# Designing a minibinder against a CdiI immunity protein

The target is a CdiI immunity protein domain-containing protein from Morganellaceae. The surface that the binder covers is built from helices and loops, and it mixes acidic, aromatic and small polar side chains.

Target sequence: MAPIMRKNQLKQQKEKDQVADMNENIKLRLLENKDDLIEGTFCYSLFEESIFCPDLMTEFVEIAEFFLSYNNDLEIKQLLEWIISCVEQCFSSHHDENDYYHIKNYSIDIESKWENIWKPKLNYLLDIKGN

Starting design, a 77-residue minibinder: MSEELRALRDAVLAFRARVAAALEGEPVPLASGMVALEGDPPLVRRFRRRMRQAYDPNGYDRVYELLTEVLEELEAA

Computed backbone of the complex, before any changes:
Amino acid sequence: MAPIMRKNQLKQQKEKDQVADMNENIKLRLLENKDDLIEGTFCYSLFEESIFCPDLMTEFVEIAEFFLSYNNDLEIKQLLEWIISCVEQCFSSHHDENDYYHIKNYSIDIESKWENIWKPKLNYLLDIKGN
Amino acid sequence: MSEELRALRDAVLAFRARVAAALEGEPVPLASGMVALEGDPPLVRRFRRRMRQAYDPNGYDRVYELLTEVLEELEAA
């Protein structure tokens, strides 16, 4: 290895780079839901596979809460609003006998968790730094 | 090829009609215009993705105009 920065300077620079990378990676993880070609996201499962995956929704909410607790980010708040609107449309279509879209793993428990747990948490996150 | 373009035109026409009904106050859910359906050809699946990415529940007039432009482009091709 070439003659190097002192260990303290290298450690401080590495820590700054790691924090910046972590924040950007978290934001990119959330935004992957808007690009519905990325397998393993909640939105891909719901929109492309017609499966409401509770673990992916829980994970999305937890990551969004962590990010928005430290970052008042308009783009992520717009993503949350868009996801809420899309999920509401999917449940509405599921219950419409004349609509072709149906959630393959639908249950009353999943919709109840959406209405009483996940949606209220997402709405709270929209408000935590002054809308 | 012509068959797939015809399927796309049909999907765009169907979604625009649902948007028009929503603009008139009918309770018409729009998810089938915006989410993947079994048997959709690739161009139709791409169209549905674009619709949900652009979805704005307060902008149905603009969605109708966009869909009209898409139909005009399909006619010109």

Binder residues 29 to 37 form a loop that lies across the target's Phe47, Gln89, Ser93, Tyr100 and Tyr101. The binder's first helix faces target Asp99, and its second presents arginines to target Asp36 and Glu48. Nothing here is measured: all structures and outcomes are computed predictions.

Each variant is compared with the working design, meaning the best so far. Substitutions are always in the binder.

## 1. Alanine 31 to isoleucine

Changing alanine 31 to isoleucine makes no appreciable difference to predicted complex formation. In the binder's loop, Ala31 rests against target Gln89 and forms a backbone hydrogen bond with Ser93. Isoleucine also reaches the target's Phe47, Cys86 and Cys90, but the hydrogen bond shifts to Gln89, and binder Pro29 leaves target Asp96. Gains and losses may cancel, and alanine stays.

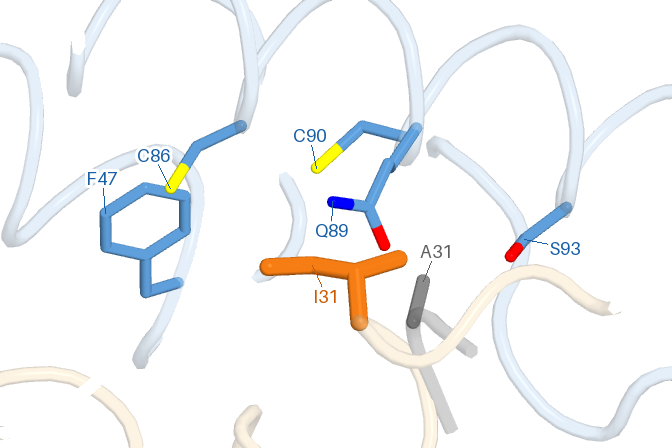
Alanine 31 (gray) to isoleucine (orange), with target Phe47, Cys86, Gln89, Cys90 and Ser93 in blue. Each close-up shows one of several predicted models, with close polar atoms joined by dashes; the discussion ignores those that don't recur across predictions.

## 2. Valine 35 to isoleucine

According to the model, valine 35 to isoleucine likely diminishes binding. Val35 sits in the same loop, against the rings of target Phe47 and Tyr101. The variant cannot be placed reliably, so a poor fit of isoleucine's branched shape is only a guess. Valine is retained.

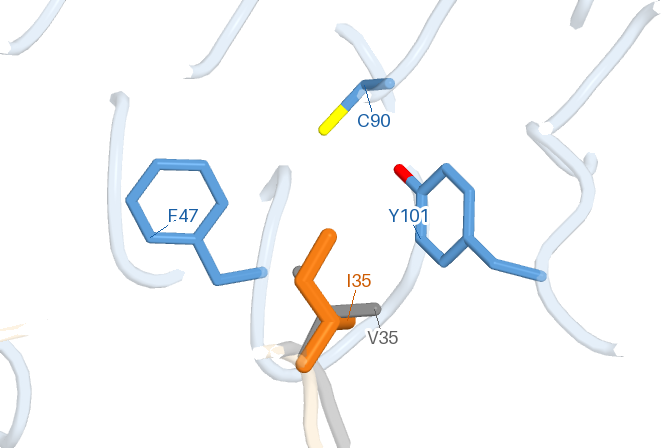
Valine 35 to isoleucine, with target Phe47, Cys90 and Tyr101.

## 3. Proline 29 to tyrosine

Set against the working design, proline 29 to tyrosine is predicted to bind about equally well. This loop proline lies against target Ser92, Ser93 and Asp96. The variant's geometry is uncertain, so contacts cannot explain the tolerance. Proline remains.

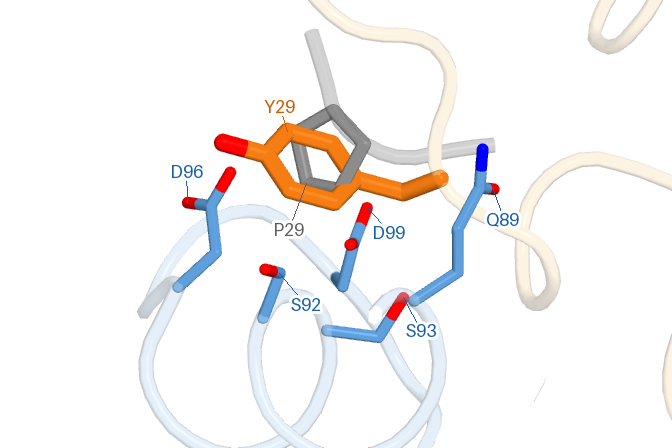
Proline 29 to tyrosine, with target Ser92, Ser93 and Asp96.

## 4. Valine 35 to methionine

When valine 35 is changed to methionine, predicted binding strengthens greatly. Methionine keeps the contacts with target Phe47 and Tyr101 and extends to Cys86 and Cys90. Its long, flexible side chain probably fills a hydrophobic recess that valine only partly occupies.

New packing also appears between binder Ala31 and target Tyr101, binder Met34 and target Gln89, and binder Arg52 and target Glu48. Met35 enters the working design.

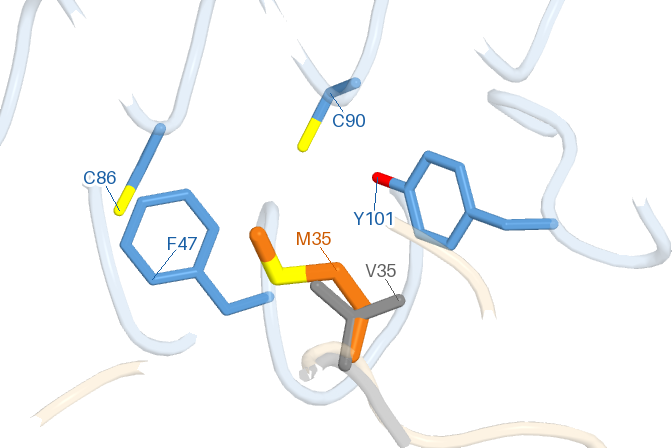
Valine 35 to methionine, with target Phe47, Cys86, Cys90 and Tyr101.

## 5. Leucine 30 to tyrosine

Switching leucine 30 to tyrosine is expected to leave a weaker binder. Either loop residue makes a backbone hydrogen bond with target Gln89, but only leucine also packs against it. The rigid ring may be unable to settle where leucine does. Leucine is kept.

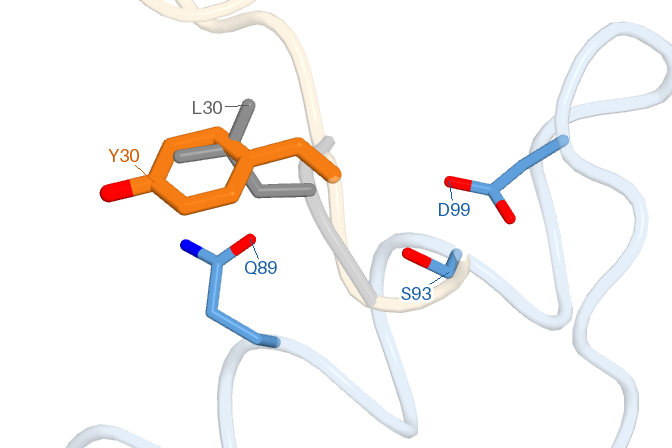
Leucine 30 to tyrosine, with target Gln89, Ser93 and Asp99.

## 6. Tyrosine 55 to isoleucine

With tyrosine 55 to isoleucine, modelled binding stays about where it is. Tyr55, in the loop after the binder's second helix, touches target Ser85 and Gln89 and hydrogen bonds to the latter. Isoleucine makes no lasting contact, and binder Arg52 loses its packing against target Glu48. However, binder Arg18 gains a salt bridge to target Asp96 and packing against Asp99, which may compensate. The substitution is not carried forward.

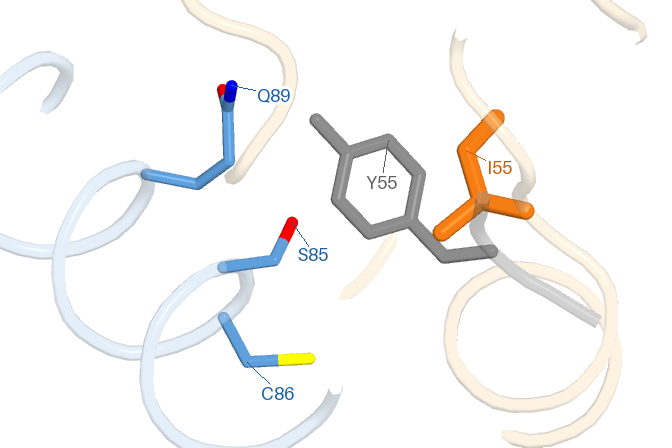
Tyrosine 55 to isoleucine, with target Ser85, Cys86 and Gln89.

## 7. Alanine 31 to isoleucine, alongside Met35

Alanine 31 to isoleucine now brings a large loss in predicted complex formation. Ala31 fits against target Gln89 and Tyr101, whereas the variant has no dependable placement. In variant 1, isoleucine reaches target Phe47, Cys86 and Cys90, all of which binder Met35 now touches, so the side chains plausibly compete for space. A substitution tolerated in one background can be costly in another. Alanine stays.

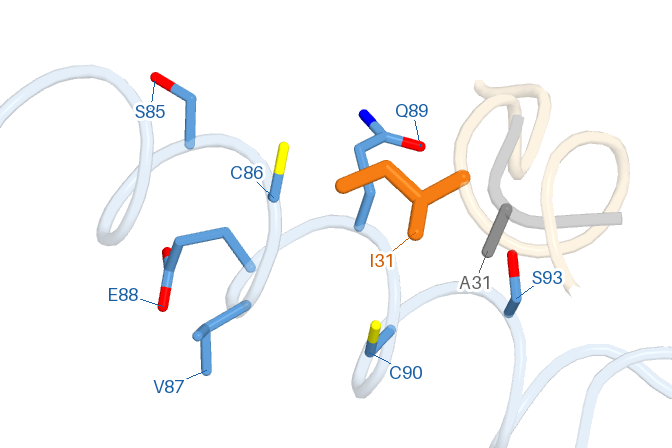
Alanine 31 to isoleucine, laid onto the earlier design's pose, with target Cys86, Gln89, Cys90 and Ser93.

## 8. Alanine 31 to serine

The model suggests that alanine 31 to serine weakens binding. Serine preserves alanine's contacts and adds hydrogen bonds to target Ser93 and the backbone of Gln89 and Cys90, so the contacts alone do not explain the loss. Removing water from the hydroxyl may cost more than those bonds repay. Serine is set aside.

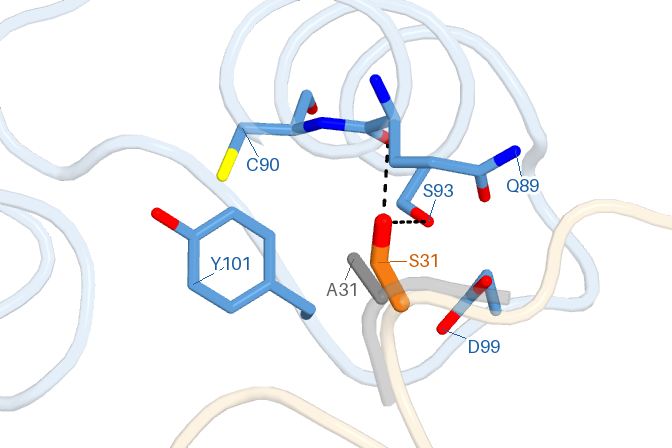
Alanine 31 to serine, with target Gln89, Cys90, Ser93 and Tyr101.

## 9. Arginine 18 to lysine

Compared with the working design, arginine 18 to lysine is predicted to bind better. From the binder's first helix, either residue forms a salt bridge with target Asp99, leaving no obvious cause for the gain. The shorter lysine may simply suit the spacing. Lys18 joins Met35 in the working design.

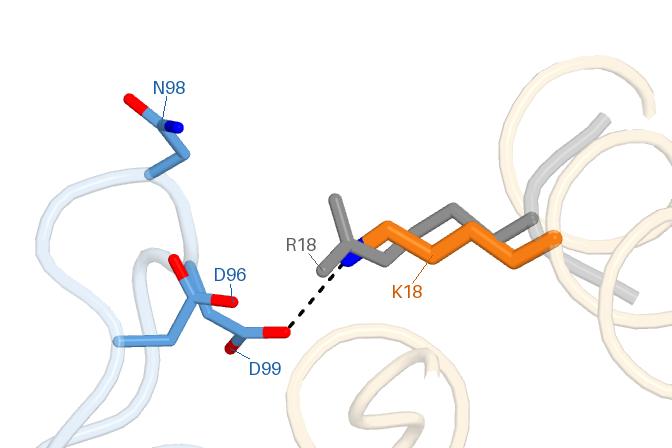
Arginine 18 to lysine, with target Asp96, Asn98 and Asp99.

## 10. Alanine 14 to glutamate

When alanine 14 is changed to glutamate, binding is expected to remain much the same. Ala14, also in the first helix, has no stable contact with the target, and glutamate only grazes target Tyr100. The position seems too peripheral for the new charge to matter. Alanine is retained.

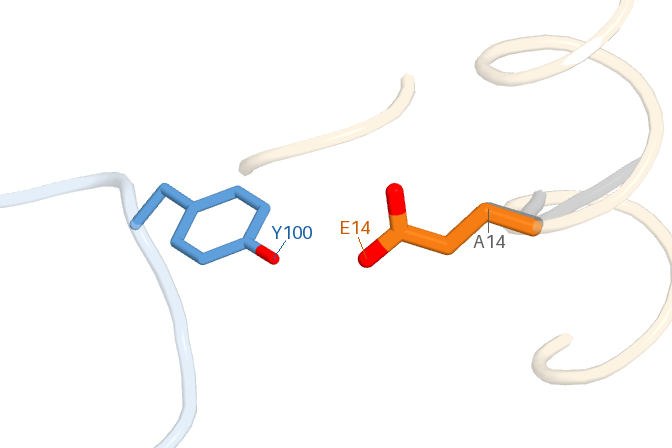
Alanine 14 to glutamate, with target Tyr100.

## 11. Alanine 31 to valine

Switching alanine 31 to valine gives a far weaker binder in the prediction. Valine touches target Gln89, Cys90, Ser93 and Tyr101, but the backbone hydrogen bond to Ser93 disappears. Binder Pro29 also loses its packing against target Ser92 and Ser93, as does binder Leu30 against target Gln89. The branched side chain probably levers this stretch of loop away from the surface. Ala31 remains.

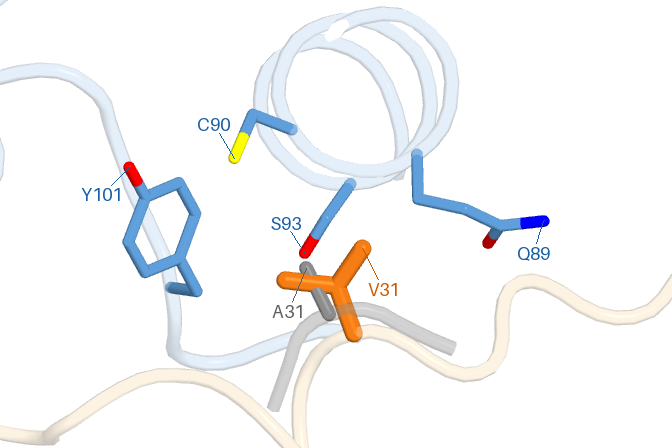
Alanine 31 to valine, with target Gln89, Cys90, Ser93 and Tyr101.

## 12. Arginine 49 to methionine

As for arginine 49 to methionine, computed binding gets worse. Arg49, in the binder's second helix, pairs its charge with target Asp36 and leans against Leu37. Methionine preserves the Leu37 contact but cannot form the salt bridge, which likely accounts for the decline. Arginine is kept.

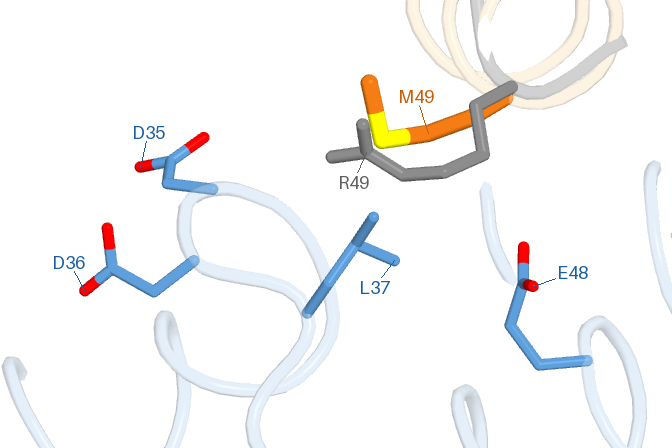
Arginine 49 to methionine, with target Asp35, Asp36, Leu37 and Glu48.

## 13. Proline 57 to leucine

The predicted consequence of proline 57 to leucine is a large loss of binding. Pro57 meets target Ser85 from the loop before the binder's third helix. The variant yields no trustworthy arrangement from which to read contacts. Because proline restricts backbone rotation, one possibility is that it holds this loop in shape. Proline stays.

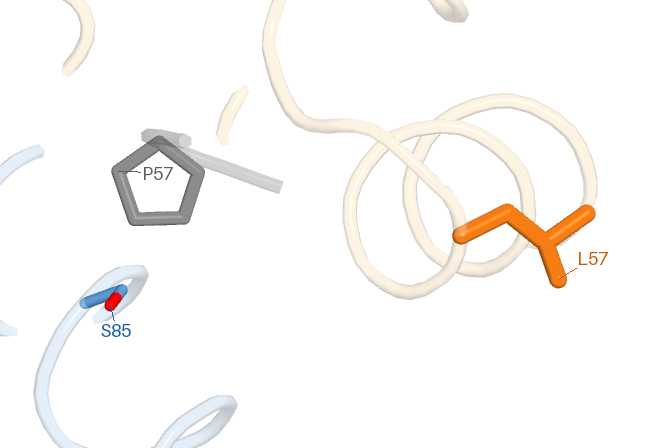
Proline 57 to leucine, laid onto the earlier design's pose, with target Ser85.

## 14. Arginine 49 to isoleucine

By the model's account, arginine 49 to isoleucine likely reduces binding. Both the salt bridge to target Asp36 and the packing against Leu37 vanish, and isoleucine merely brushes Asp36 and Glu48. Together with the methionine result, this suggests that the acidic patch prefers a positive partner. Arg49 is retained.

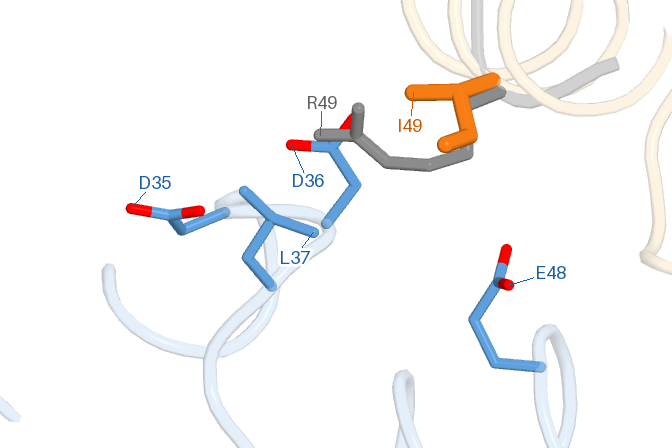
Arginine 49 to isoleucine, with target Asp35, Asp36, Leu37 and Glu48.

## 15. Serine 32 to arginine

Against the working design, serine 32 to arginine is predicted to bind far worse. In the binder's loop, Ser32 hydrogen bonds to target Asp99 through both backbone and side chain. Arginine lies against target Asn98 and Asp99 without those bonds. Binder Lys18 also loses its salt bridge to Asp99, and binder Pro29 parts from target Ser93 and Asp96. A positive charge looks attractive beside an aspartate, but here it appears to disrupt a precise polar network. Serine is kept.

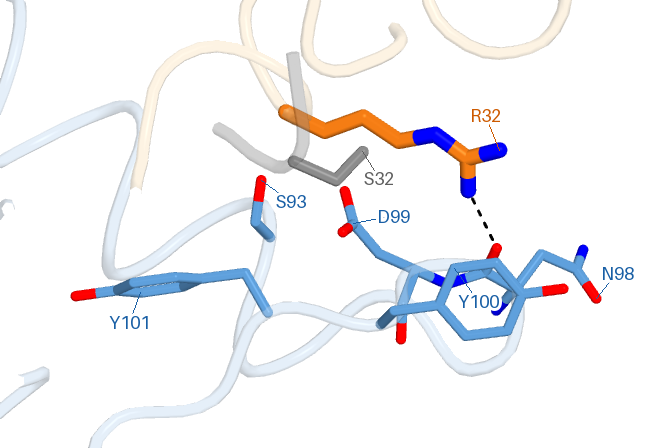
Serine 32 to arginine, with target Ser93, Asn98 and Asp99.

## 16. Serine 32 to asparagine

When serine 32 is changed to asparagine, modelled binding weakens sharply. Asparagine touches target Asp99, but serine's hydrogen bonds are again missing. Since even this modestly sized polar residue cannot stand in, the site probably depends on the short reach and geometry of the hydroxyl. Ser32 remains.

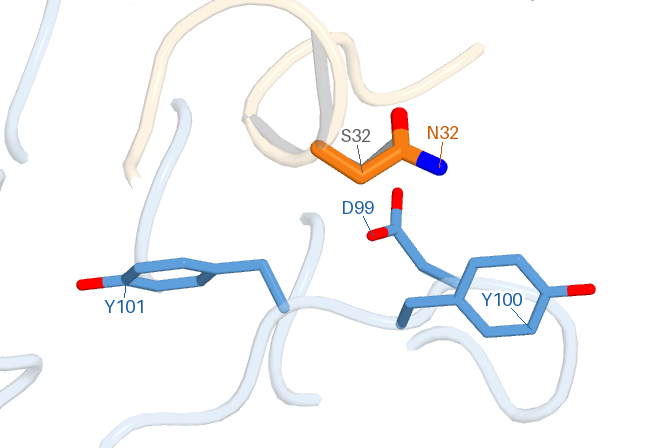
Serine 32 to asparagine, with target Asp99, Tyr100 and Tyr101.

## 17. Lysine 18 to glutamine

Switching lysine 18 to glutamine is expected to produce a weaker binder. The salt bridge with target Asp99 gives way to a glancing contact, and binder Pro57 loses touch with target Ser85. Lysine and arginine both make the bridge and neutral glutamine cannot, so charge appears to matter here. Lysine stays.

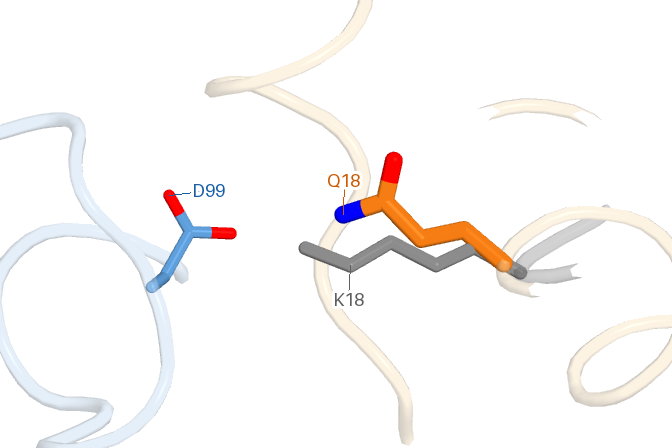
Lysine 18 to glutamine, with target Asp99.

## 18. Tyrosine 60 to leucine

With tyrosine 60 to leucine, predicted binding improves. Tyr60, in the binder's third helix, only skims target Gln89, and leucine has no persistent target contact. Elsewhere, binder Pro29 gains packing against target Asp99. Direct contacts do not explain the improvement, though leucine might stabilize the helix or help position the binding loop. Leu60 is carried forward.

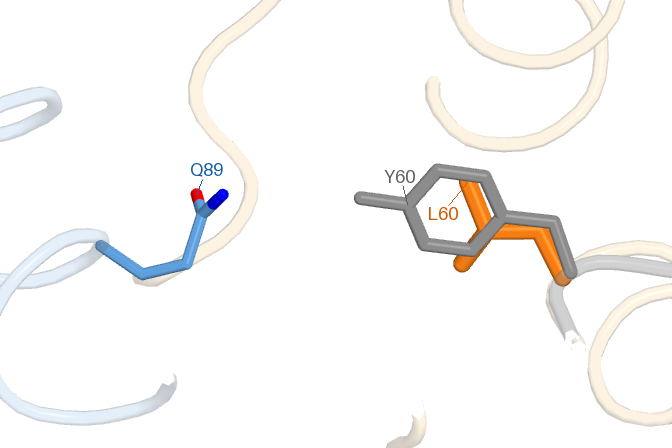
Tyrosine 60 to leucine, with target Gln89.

## What the target wants from a binder

The best design of the series combines valine 35 to methionine, arginine 18 to lysine and tyrosine 60 to leucine. It is predicted to bind far better than the starting design, and its interface is modelled with confidence.

Final sequence: MSEELRALRDAVLAFRAKVAAALEGEPVPLASGMMALEGDPPLVRRFRRRMRQAYDPNGLDRVYELLTEVLEELEAA

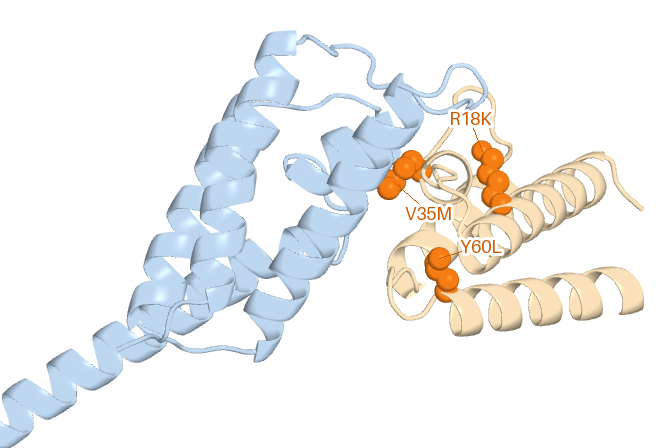
The whole final complex, with the target pale blue, the binder pale orange and the side chains that differ from the start as orange spheres.

The predictions favor a closely fitted binder loop. Position 35 does best with a long, unbranched hydrophobic side chain, methionine, reaching target Phe47, Cys86, Cys90 and Tyr101. With Met35 present, position 31 favors the small, nonpolar alanine. Leucine suits position 30, against target Gln89, and serine suits position 32, bonded to target Asp99.

Around this loop, the predictions favor positive charges that meet the target's acids: lysine at binder position 18 for Asp99, and arginine at 49 for Asp35 and Asp36. Binder Arg45 and Arg52 also form salt bridges, and binder Ala36 pairs its backbone with that of target Phe47, although no variant tests these positions. Proline is preferred at binder position 57, and leucine over tyrosine at 60.

The binder changes to avoid, on these predictions, are isoleucine at 35, branched side chains or serine at 31 beside Met35, tyrosine at 30, larger residues at 32, leucine at 57, and removal of the positive charge at 18 or 49.